# Tuning a nanobody against a Myxococcus SseB domain protein

The target was an SseB protein N-terminal domain-containing protein from Myxococcus.

Target sequence: MSGDAPKKEAAETIVDRLKRVESVLPPEGQAYHVLEAQNDAGERAGLWMTGPKGGIPVFQSREAATEALRFVPSPQALGYDAAAVRWAVHSLSSDEFRNLFLNPGLTLFVVHSMNDSGIEAQPL

Starting nanobody: QLQLVESGGGLVQAGGSMRLSCAASGTVVIDETGWHRQAPGKQRELVAKIEGDSTYYDDSVKGRFTISRDNTKNTVYLQMNSLKVEDTAVYYCAAFVQDGSFRFYWGQGTQVTVSS

Co-folded model of the target and the binder:
Amino acid sequence: MSGDAPKKEAAETIVDRLKRVESVLPPEGQAYHVLEAQNDAGERAGLWMTGPKGGIPVFQSREAATEALRFVPSPQALGYDAAAVRWAVHSLSSDEFRNLFLNPGLTLFVVHSMNDSGIEAQPL
Amino acid sequence: QLQLVESGGGLVQAGGSMRLSCAASGTVVIDETGWHRQAPGKQRELVAKIEGDSTYYDDSVKGRFTISRDNTKNTVYLQMNSLKVEDTAVYYCAAFVQDGSFRFYWGQGTQVTVSS
Repeated sequence: MSGDAPKKEAAETIVDRLKRVESVLPPEGQAYHVLEAQNDAGERAGLWMTGPKGGIPVFQSREAATEALRFVPSPQALGYDAAAVRWAVHSLSSDEFRNLFLNPGLTLFVVHSMNDSGIEAQPL
Repeated sequence: QLQLVESGGGLVQAGGSMRLSCAASGTVVIDETGWHRQAPGKQRELVAKIEGDSTYYDDSVKGRFTISRDNTKNTVYLQMNSLKVEDTAVYYCAAFVQDGSFRFYWGQGTQVTVSS
């Protein structure tokens, strides 16, 4: 593929995301939560659980994110570096949220349901 | 909606072989299918996954297990050879669908018991 990317799924530009970032922030006093890799010492690896097409599930509560830990494969099983040994729940700061949301190669998906049959999420 | 039904589990002697099947019902195109397992008292772990022509295997099963897909039947298989007692677990099929939404599904599981 050379030149512009195909328009499949109408990928947003960074300008498009800048126009709406303020409207998708969590309410004041709340945060979105992600699954972040940690090393053996419990230090953050700066790696978020990401699906094969660059989708990042985000959770509306720490409880939901914690429950998801029971289902997800380890970071090593997903091909992350050997130093990434487990997932942990990380609550995104406003700056972290903006950085992830403004990255046009990624899509944040808000998890709306989780049960014995699976997880479903919609894009921000 | 997507429903996943695992089959093919049971009791087998160590060194034996077994084939698991994961049939998907529904109209959605599945982007990635994988097999996970959970042994008693252990966390669920990814065993193998397939996305298009690319495959992944956990180191503990490489060379012994093979994941494959039959697109005409919307079914994914896990061929398990040279089975060991430590392969004993409930095996779950899981599927990822991203078609404007992020959806991850799993079945109810099938028991595999390897006797020594």

Nothing here was measured in an experiment: all structures and effects on binding are computational predictions.

## The CDR3 loop

The first mutant combined E32Y in the nanobody's CDR1 with F104Q in CDR3 (numbering is sequential along each chain). The starting design, our initial reference, could not be placed reliably on the target, so neither old residue had known contacts. The calculation disfavored the mutant. Its placement was also uncertain, leaving no contacts to explain the result.

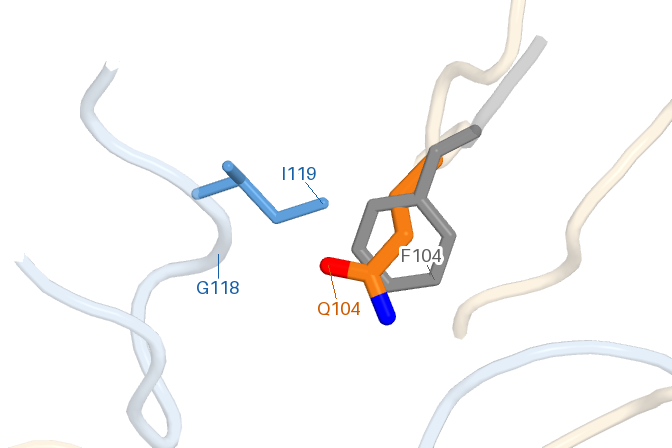
F104Q near target G118 and I119, with the old binder laid onto the new pose, the old side chain in gray, the new one in orange and target residues in blue. These views use one predicted model apiece and draw its polar contacts as dashes; the text goes by what most predictions agree on, which may be fewer bonds.

G100M and F104S added a side chain at one CDR3 position and removed a ring at another, again with no known contacts to go on. This mutant was less likely to bind, by the model. It too lacked a dependable pose, so the cause remained unclear.

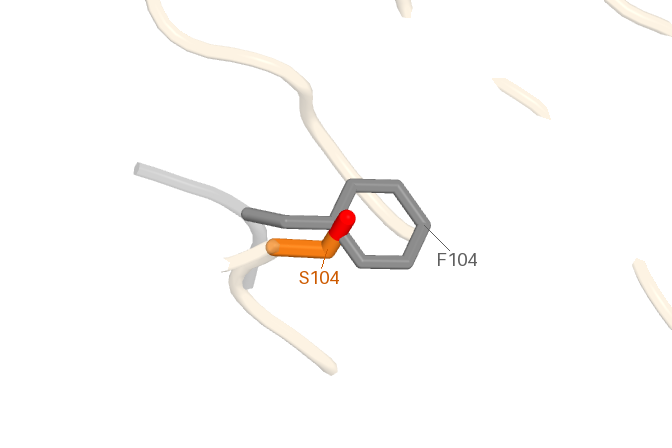
F104S, with the old binder laid onto the new pose and no target residue near enough to draw.

R103K exchanged a CDR3 arginine, which had no established partner, for another positive residue. The calculation strongly favored it, and it became the reference. A well-defined complex now emerged, with K103 against target E120 and its neighbors F102 and F104 forming backbone hydrogen bonds to target A121 and I119. Because the charge was unchanged, shape may have mattered: lysine's slimmer tip might fit beside this target strand more easily than arginine's broad guanidinium group.

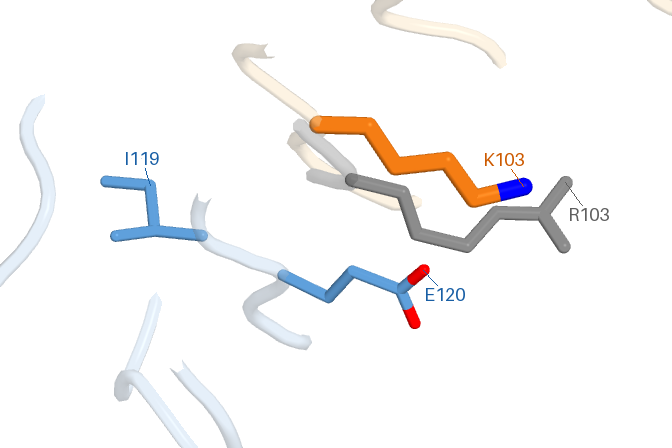
R103K beside target I119 and E120.

## Along the target's strand and around K53

K103S and F104Y altered two residues along that strand. K103 had rested on target E120, while F104 had packed against target M49, P73, L78 and I119. By the model, the mutant was far less likely to bind, and its position on the target became uncertain. Serine lacks lysine's reach and charge, and tyrosine brings a hydroxyl to a greasy patch, so either could have been responsible.

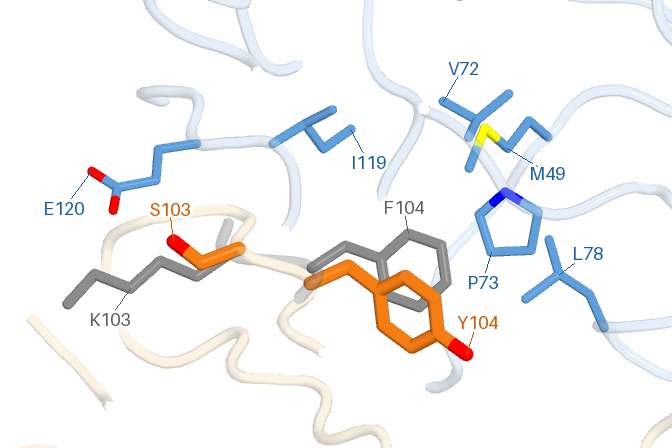
K103S and F104Y with target M49, V72, P73, L78, I119 and E120.

D31Y and Q98N both changed partners of target K53. The binder's D31 had formed a salt bridge with it. Q98 had touched target K53 and F109, hydrogen bonding to K53 through its own backbone and also to the backbone of target G55. The pair was heavily disfavored by the calculation, and no reliable pose remained. Tyrosine cannot supply the salt bridge, and asparagine may be too short to do glutamine's job, though the two effects were not separated.

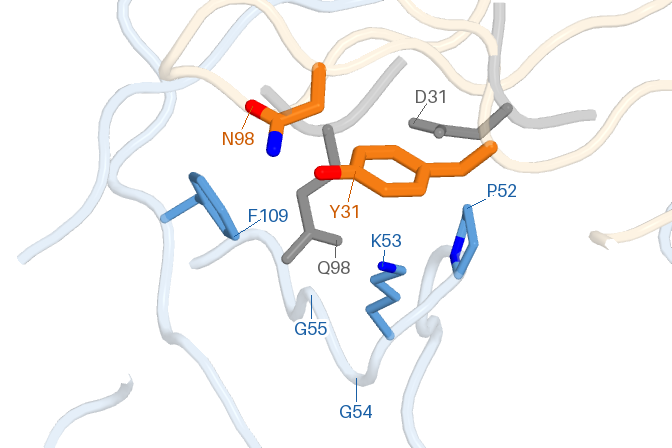
D31Y and Q98N with target P52, K53, G54, G55 and F109.

## The CDR3 turn and the patch around target F109

Next came G100Q with F102H. G100 had only grazed target F109, Q122 and P123, whereas F102 had lain against target G51, G55, P57, F109 and I119. The model rated this mutant much less likely to bind and could not settle on its placement. A polar histidine may suit that largely nonpolar patch poorly, and losing glycine may also have strained the loop.

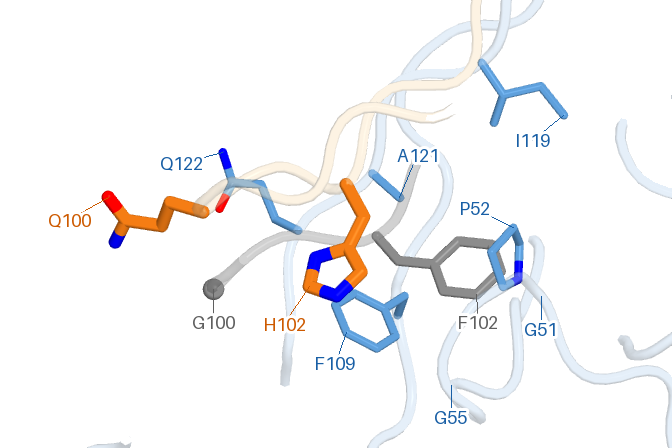
G100Q and F102H with target residues including G51, G55, F109, I119 and A121.

D99P and G100R replaced an aspartate with no lasting target contact and the same lightly touching glycine. The calculation strongly disfavored them, giving no trustworthy complex. With so little direct contact to lose, a change in loop shape was a plausible cause, although the shift toward positive charge could have contributed.

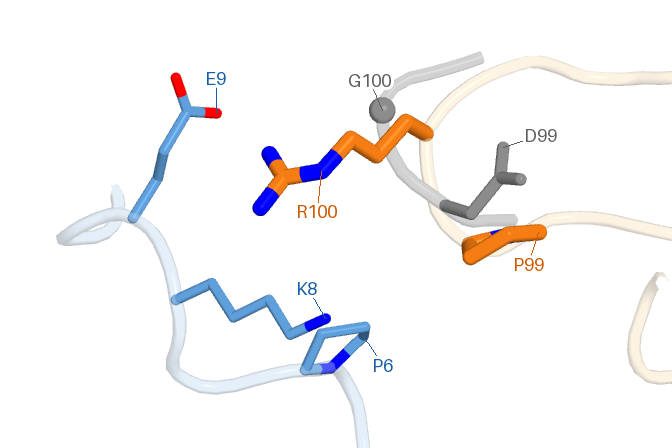
D99P and G100R with target P6, K8 and E9.

G100P changed only the glycine at the edge of target F109, Q122 and P123. This mutant was far less likely to bind, by the model, and had no well-defined pose. Glycine permits backbone angles that other residues resist, while proline is especially restricted. A need for that freedom would fit every substitution at position 100 so far.

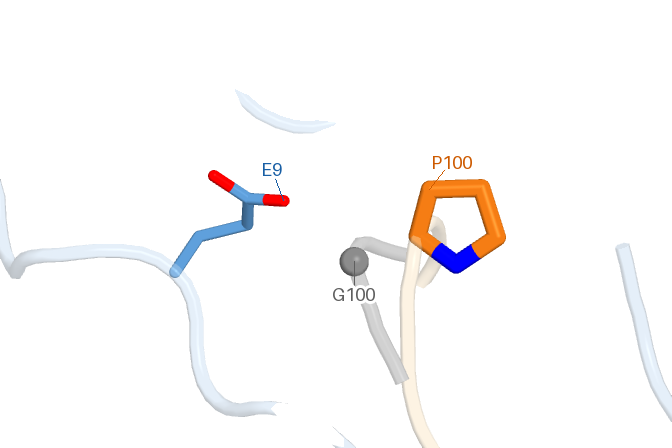
G100P with target E9.

E51S in CDR2 was paired with F102M. E51 had just brushed target P52, and F102 had covered the patch around target P57 and F109. The calculation favored the pair, and both substitutions joined R103K in the reference.

S51 made no steady contact. M102 kept target G55, P57 and F109 and the backbone bond to A121, but gave up G51 and I119. The whole nanobody shifted: framework H36 and R44 left target A77 for P73 and F71, respectively, framework L46 gained target P73, and the binder's F96 lost target G51. Flexible, nonpolar methionine may have allowed a better seating, but removing the glutamate could equally have helped.

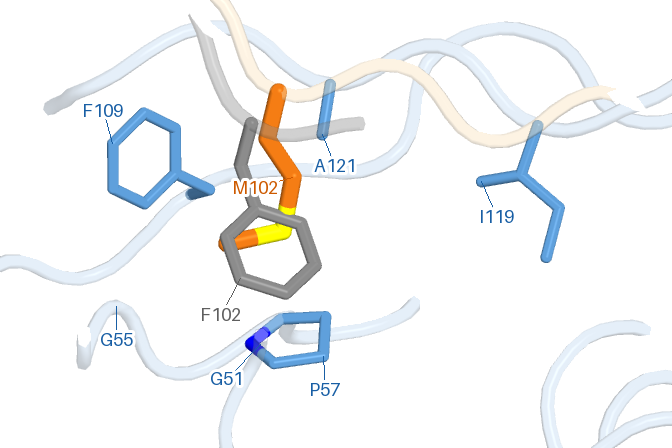
F102M among target G51, G55, P57, F109, I119 and A121.

Q98V and G100W followed. In the shifted pose, Q98 had leaned on target K53, and G100 had skimmed target F109 and P123. By the model, binding became much less likely, and the mutant could not be positioned with confidence. Short, branched valine may have been a poor stand-in for glutamine, or bulky tryptophan may have disrupted the turn.

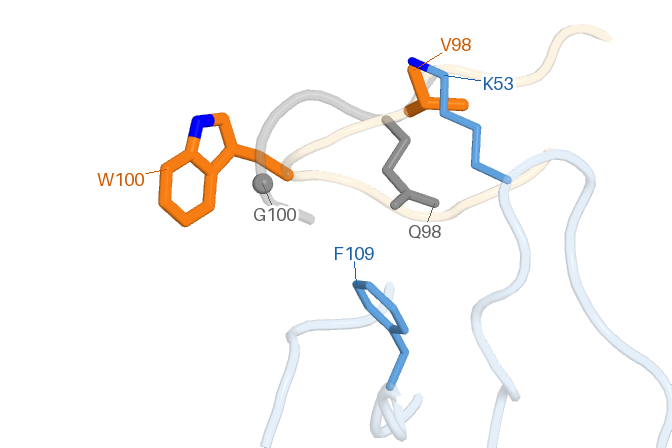
Q98V and G100W near target K53 and F109, with the mutant laid onto the earlier design's pose.

## CDR1 and the edge near target Q122

E32D shortened a side chain that had packed on target P52, while S101N enlarged one that had lightly touched target F109, A121, Q122 and P123. The calculation disfavored the combination. D32 still reached target P52, N101 packed on target Q122, and the binder's Y105 gained a hydrogen bond to target E120. However, framework L46 lost target P73, a cost that may have outweighed the gains.

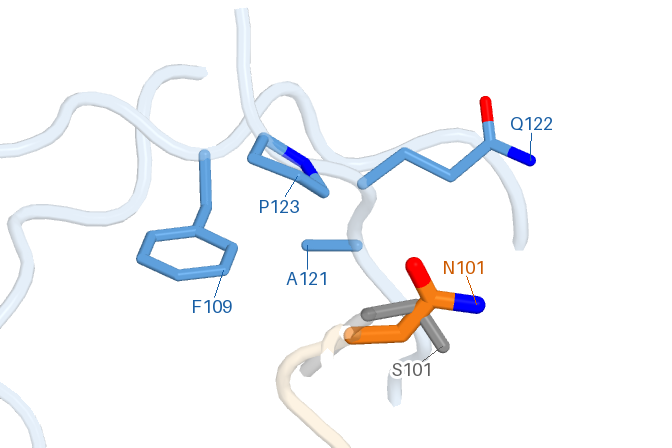
S101N, from the mutant with E32D, beside target F109, A121, Q122 and P123.

S101N was then paired with T33M, at a CDR1 position with no steady target contact. This mutant was more likely to bind, by the model, and both substitutions entered the reference. N101 again met target Q122 and Y105 again bonded to target E120, but this time L46 kept its contact.

M33 did not engage the target, so any benefit from it was presumably indirect. Since both mutants carried S101N, their opposite outcomes pointed to CDR1, without showing whether E32D had hurt, T33M had helped, or both.

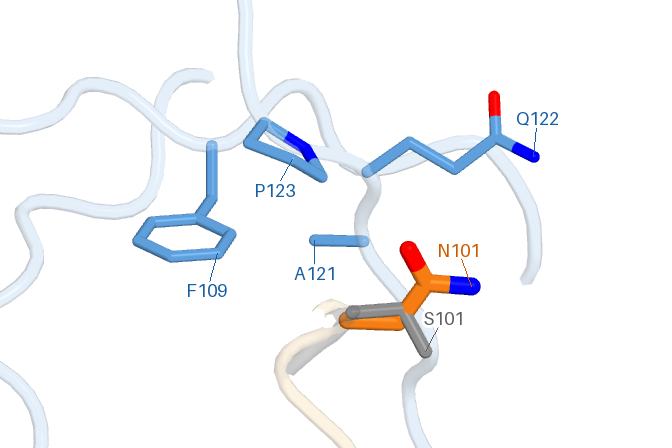
S101N, from the mutant with T33M, beside target F109, A121, Q122 and P123.

## The aromatic residues of CDR2 and CDR3

Y56L and Y105W replaced two tyrosines. Y56 had packed against target A77, and Y105 had hydrogen bonded to target E120. The pair was disfavored by the calculation. L56 had no lasting contact, W105 only brushed target S117, G118 and E120, and M102 lost target P57. The missing hydrogen bond and the looser packing were both plausible causes.

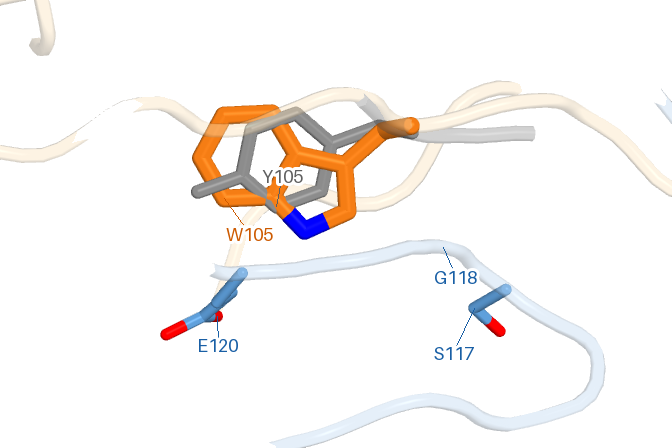
Y105W near target S117, G118 and E120.

F96M and F104N removed two CDR3 rings. F96 had rested on target P52 and K53, and F104 on target P52 and I119, with its backbone bonded to I119. The model found this mutant far less likely to bind and gave it no dependable pose. Losing both rings around target P52 may have undone a nonpolar core, for which polar asparagine would be a particularly poor match.

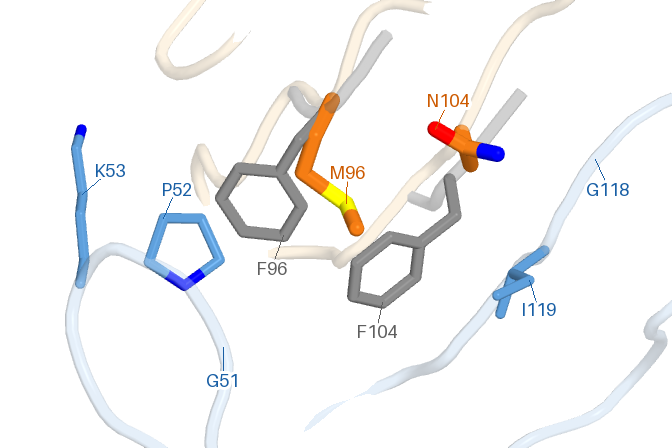
F96M and F104N with target G51, P52, K53, G118 and I119.

Y56F and F104W exchanged ring for ring, the first facing target A77 and the second target P52 and I119. The calculation disfavored this mutant. F56 still packed on target A77, and W104 kept both its packing and its backbone bond with target I119, but no longer packed on P52. That suggested a poorer fit for the larger ring, though the lost hydroxyl at position 56 could not be ruled out.

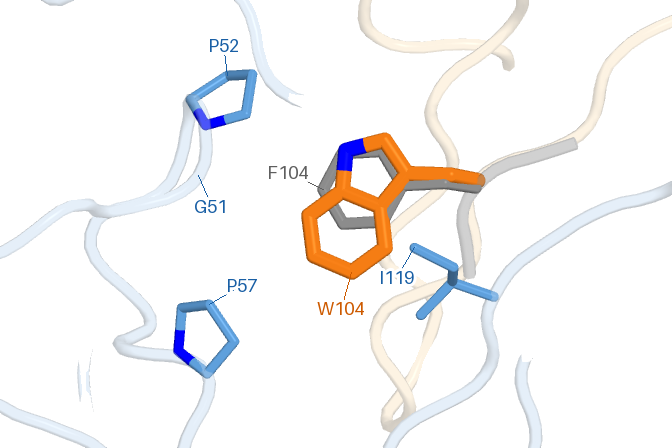
F104W with target G51, P52, P57 and I119.

Y56W, on its own, enlarged the ring that lay on target A77. By the model, the mutant was about as likely to bind as the reference, which kept its tyrosine. W56 made only glancing contact with target A77, suggesting that close packing there contributed little.

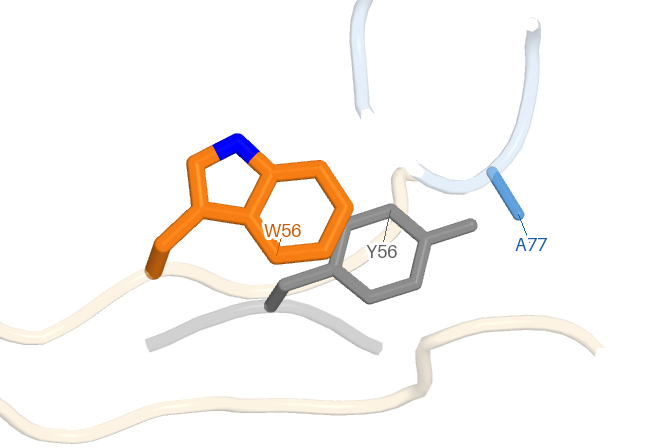
Y56W beside target A77.

## The whole interface

The best design carried T33M, E51S, S101N, F102M and R103K. It had a confidently predicted interface and was far more likely to bind than the starting nanobody, by the model.

Final nanobody: QLQLVESGGGLVQAGGSMRLSCAASGTVVIDEMGWHRQAPGKQRELVAKISGDSTYYDDSVKGRFTISRDNTKNTVYLQMNSLKVEDTAVYYCAAFVQDGNMKFYWGQGTQVTVSS

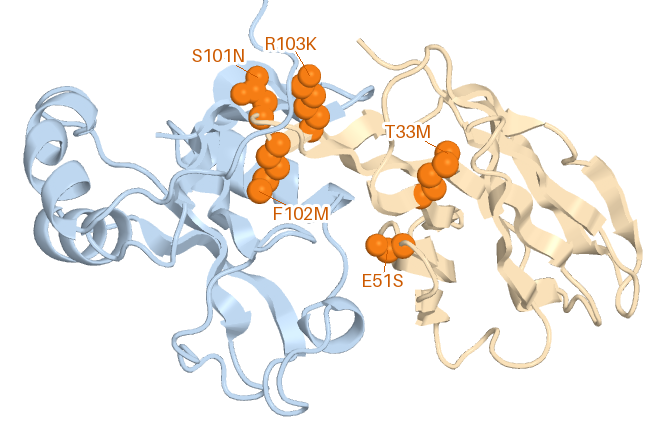
The final complex, with the target in pale blue, the binder in pale orange and side chains that differ from the start as orange spheres.

The predictions favored a binder that runs along target S117 to Q122, held by backbone hydrogen bonds from M102, F104 and framework W106. Lysine at binder position 103, facing target E120, was the only improvement traced to a single substitution. Around it, the preferred pattern was nonpolar methionine at 102, phenylalanine at 104 and a hydrogen-bonding tyrosine at 105, with asparagine at 101 against target Q122. Those preferences came from paired substitutions and are less certain.

Around target P52 and K53, the favored designs kept acidic D31 and E32, aromatic F96 and the long, polar Q98. Framework H36, R44 and L46 added packing across target F71, P73 and A77, although R44 sat near the like charge of target R70. Binder position 56 accepted either tyrosine or tryptophan.

The predictions argued against proline at binder position 100, and every other mutant that replaced this glycine also lost ground, even though it hardly touched the target. They likewise disfavored mutants that put polar or larger residues at 104, placed histidine at 102, or removed the partners of target K53. What they favored was a flexible CDR3 turn leading into a closely fitted strand, with complementary charges facing target K53 and E120.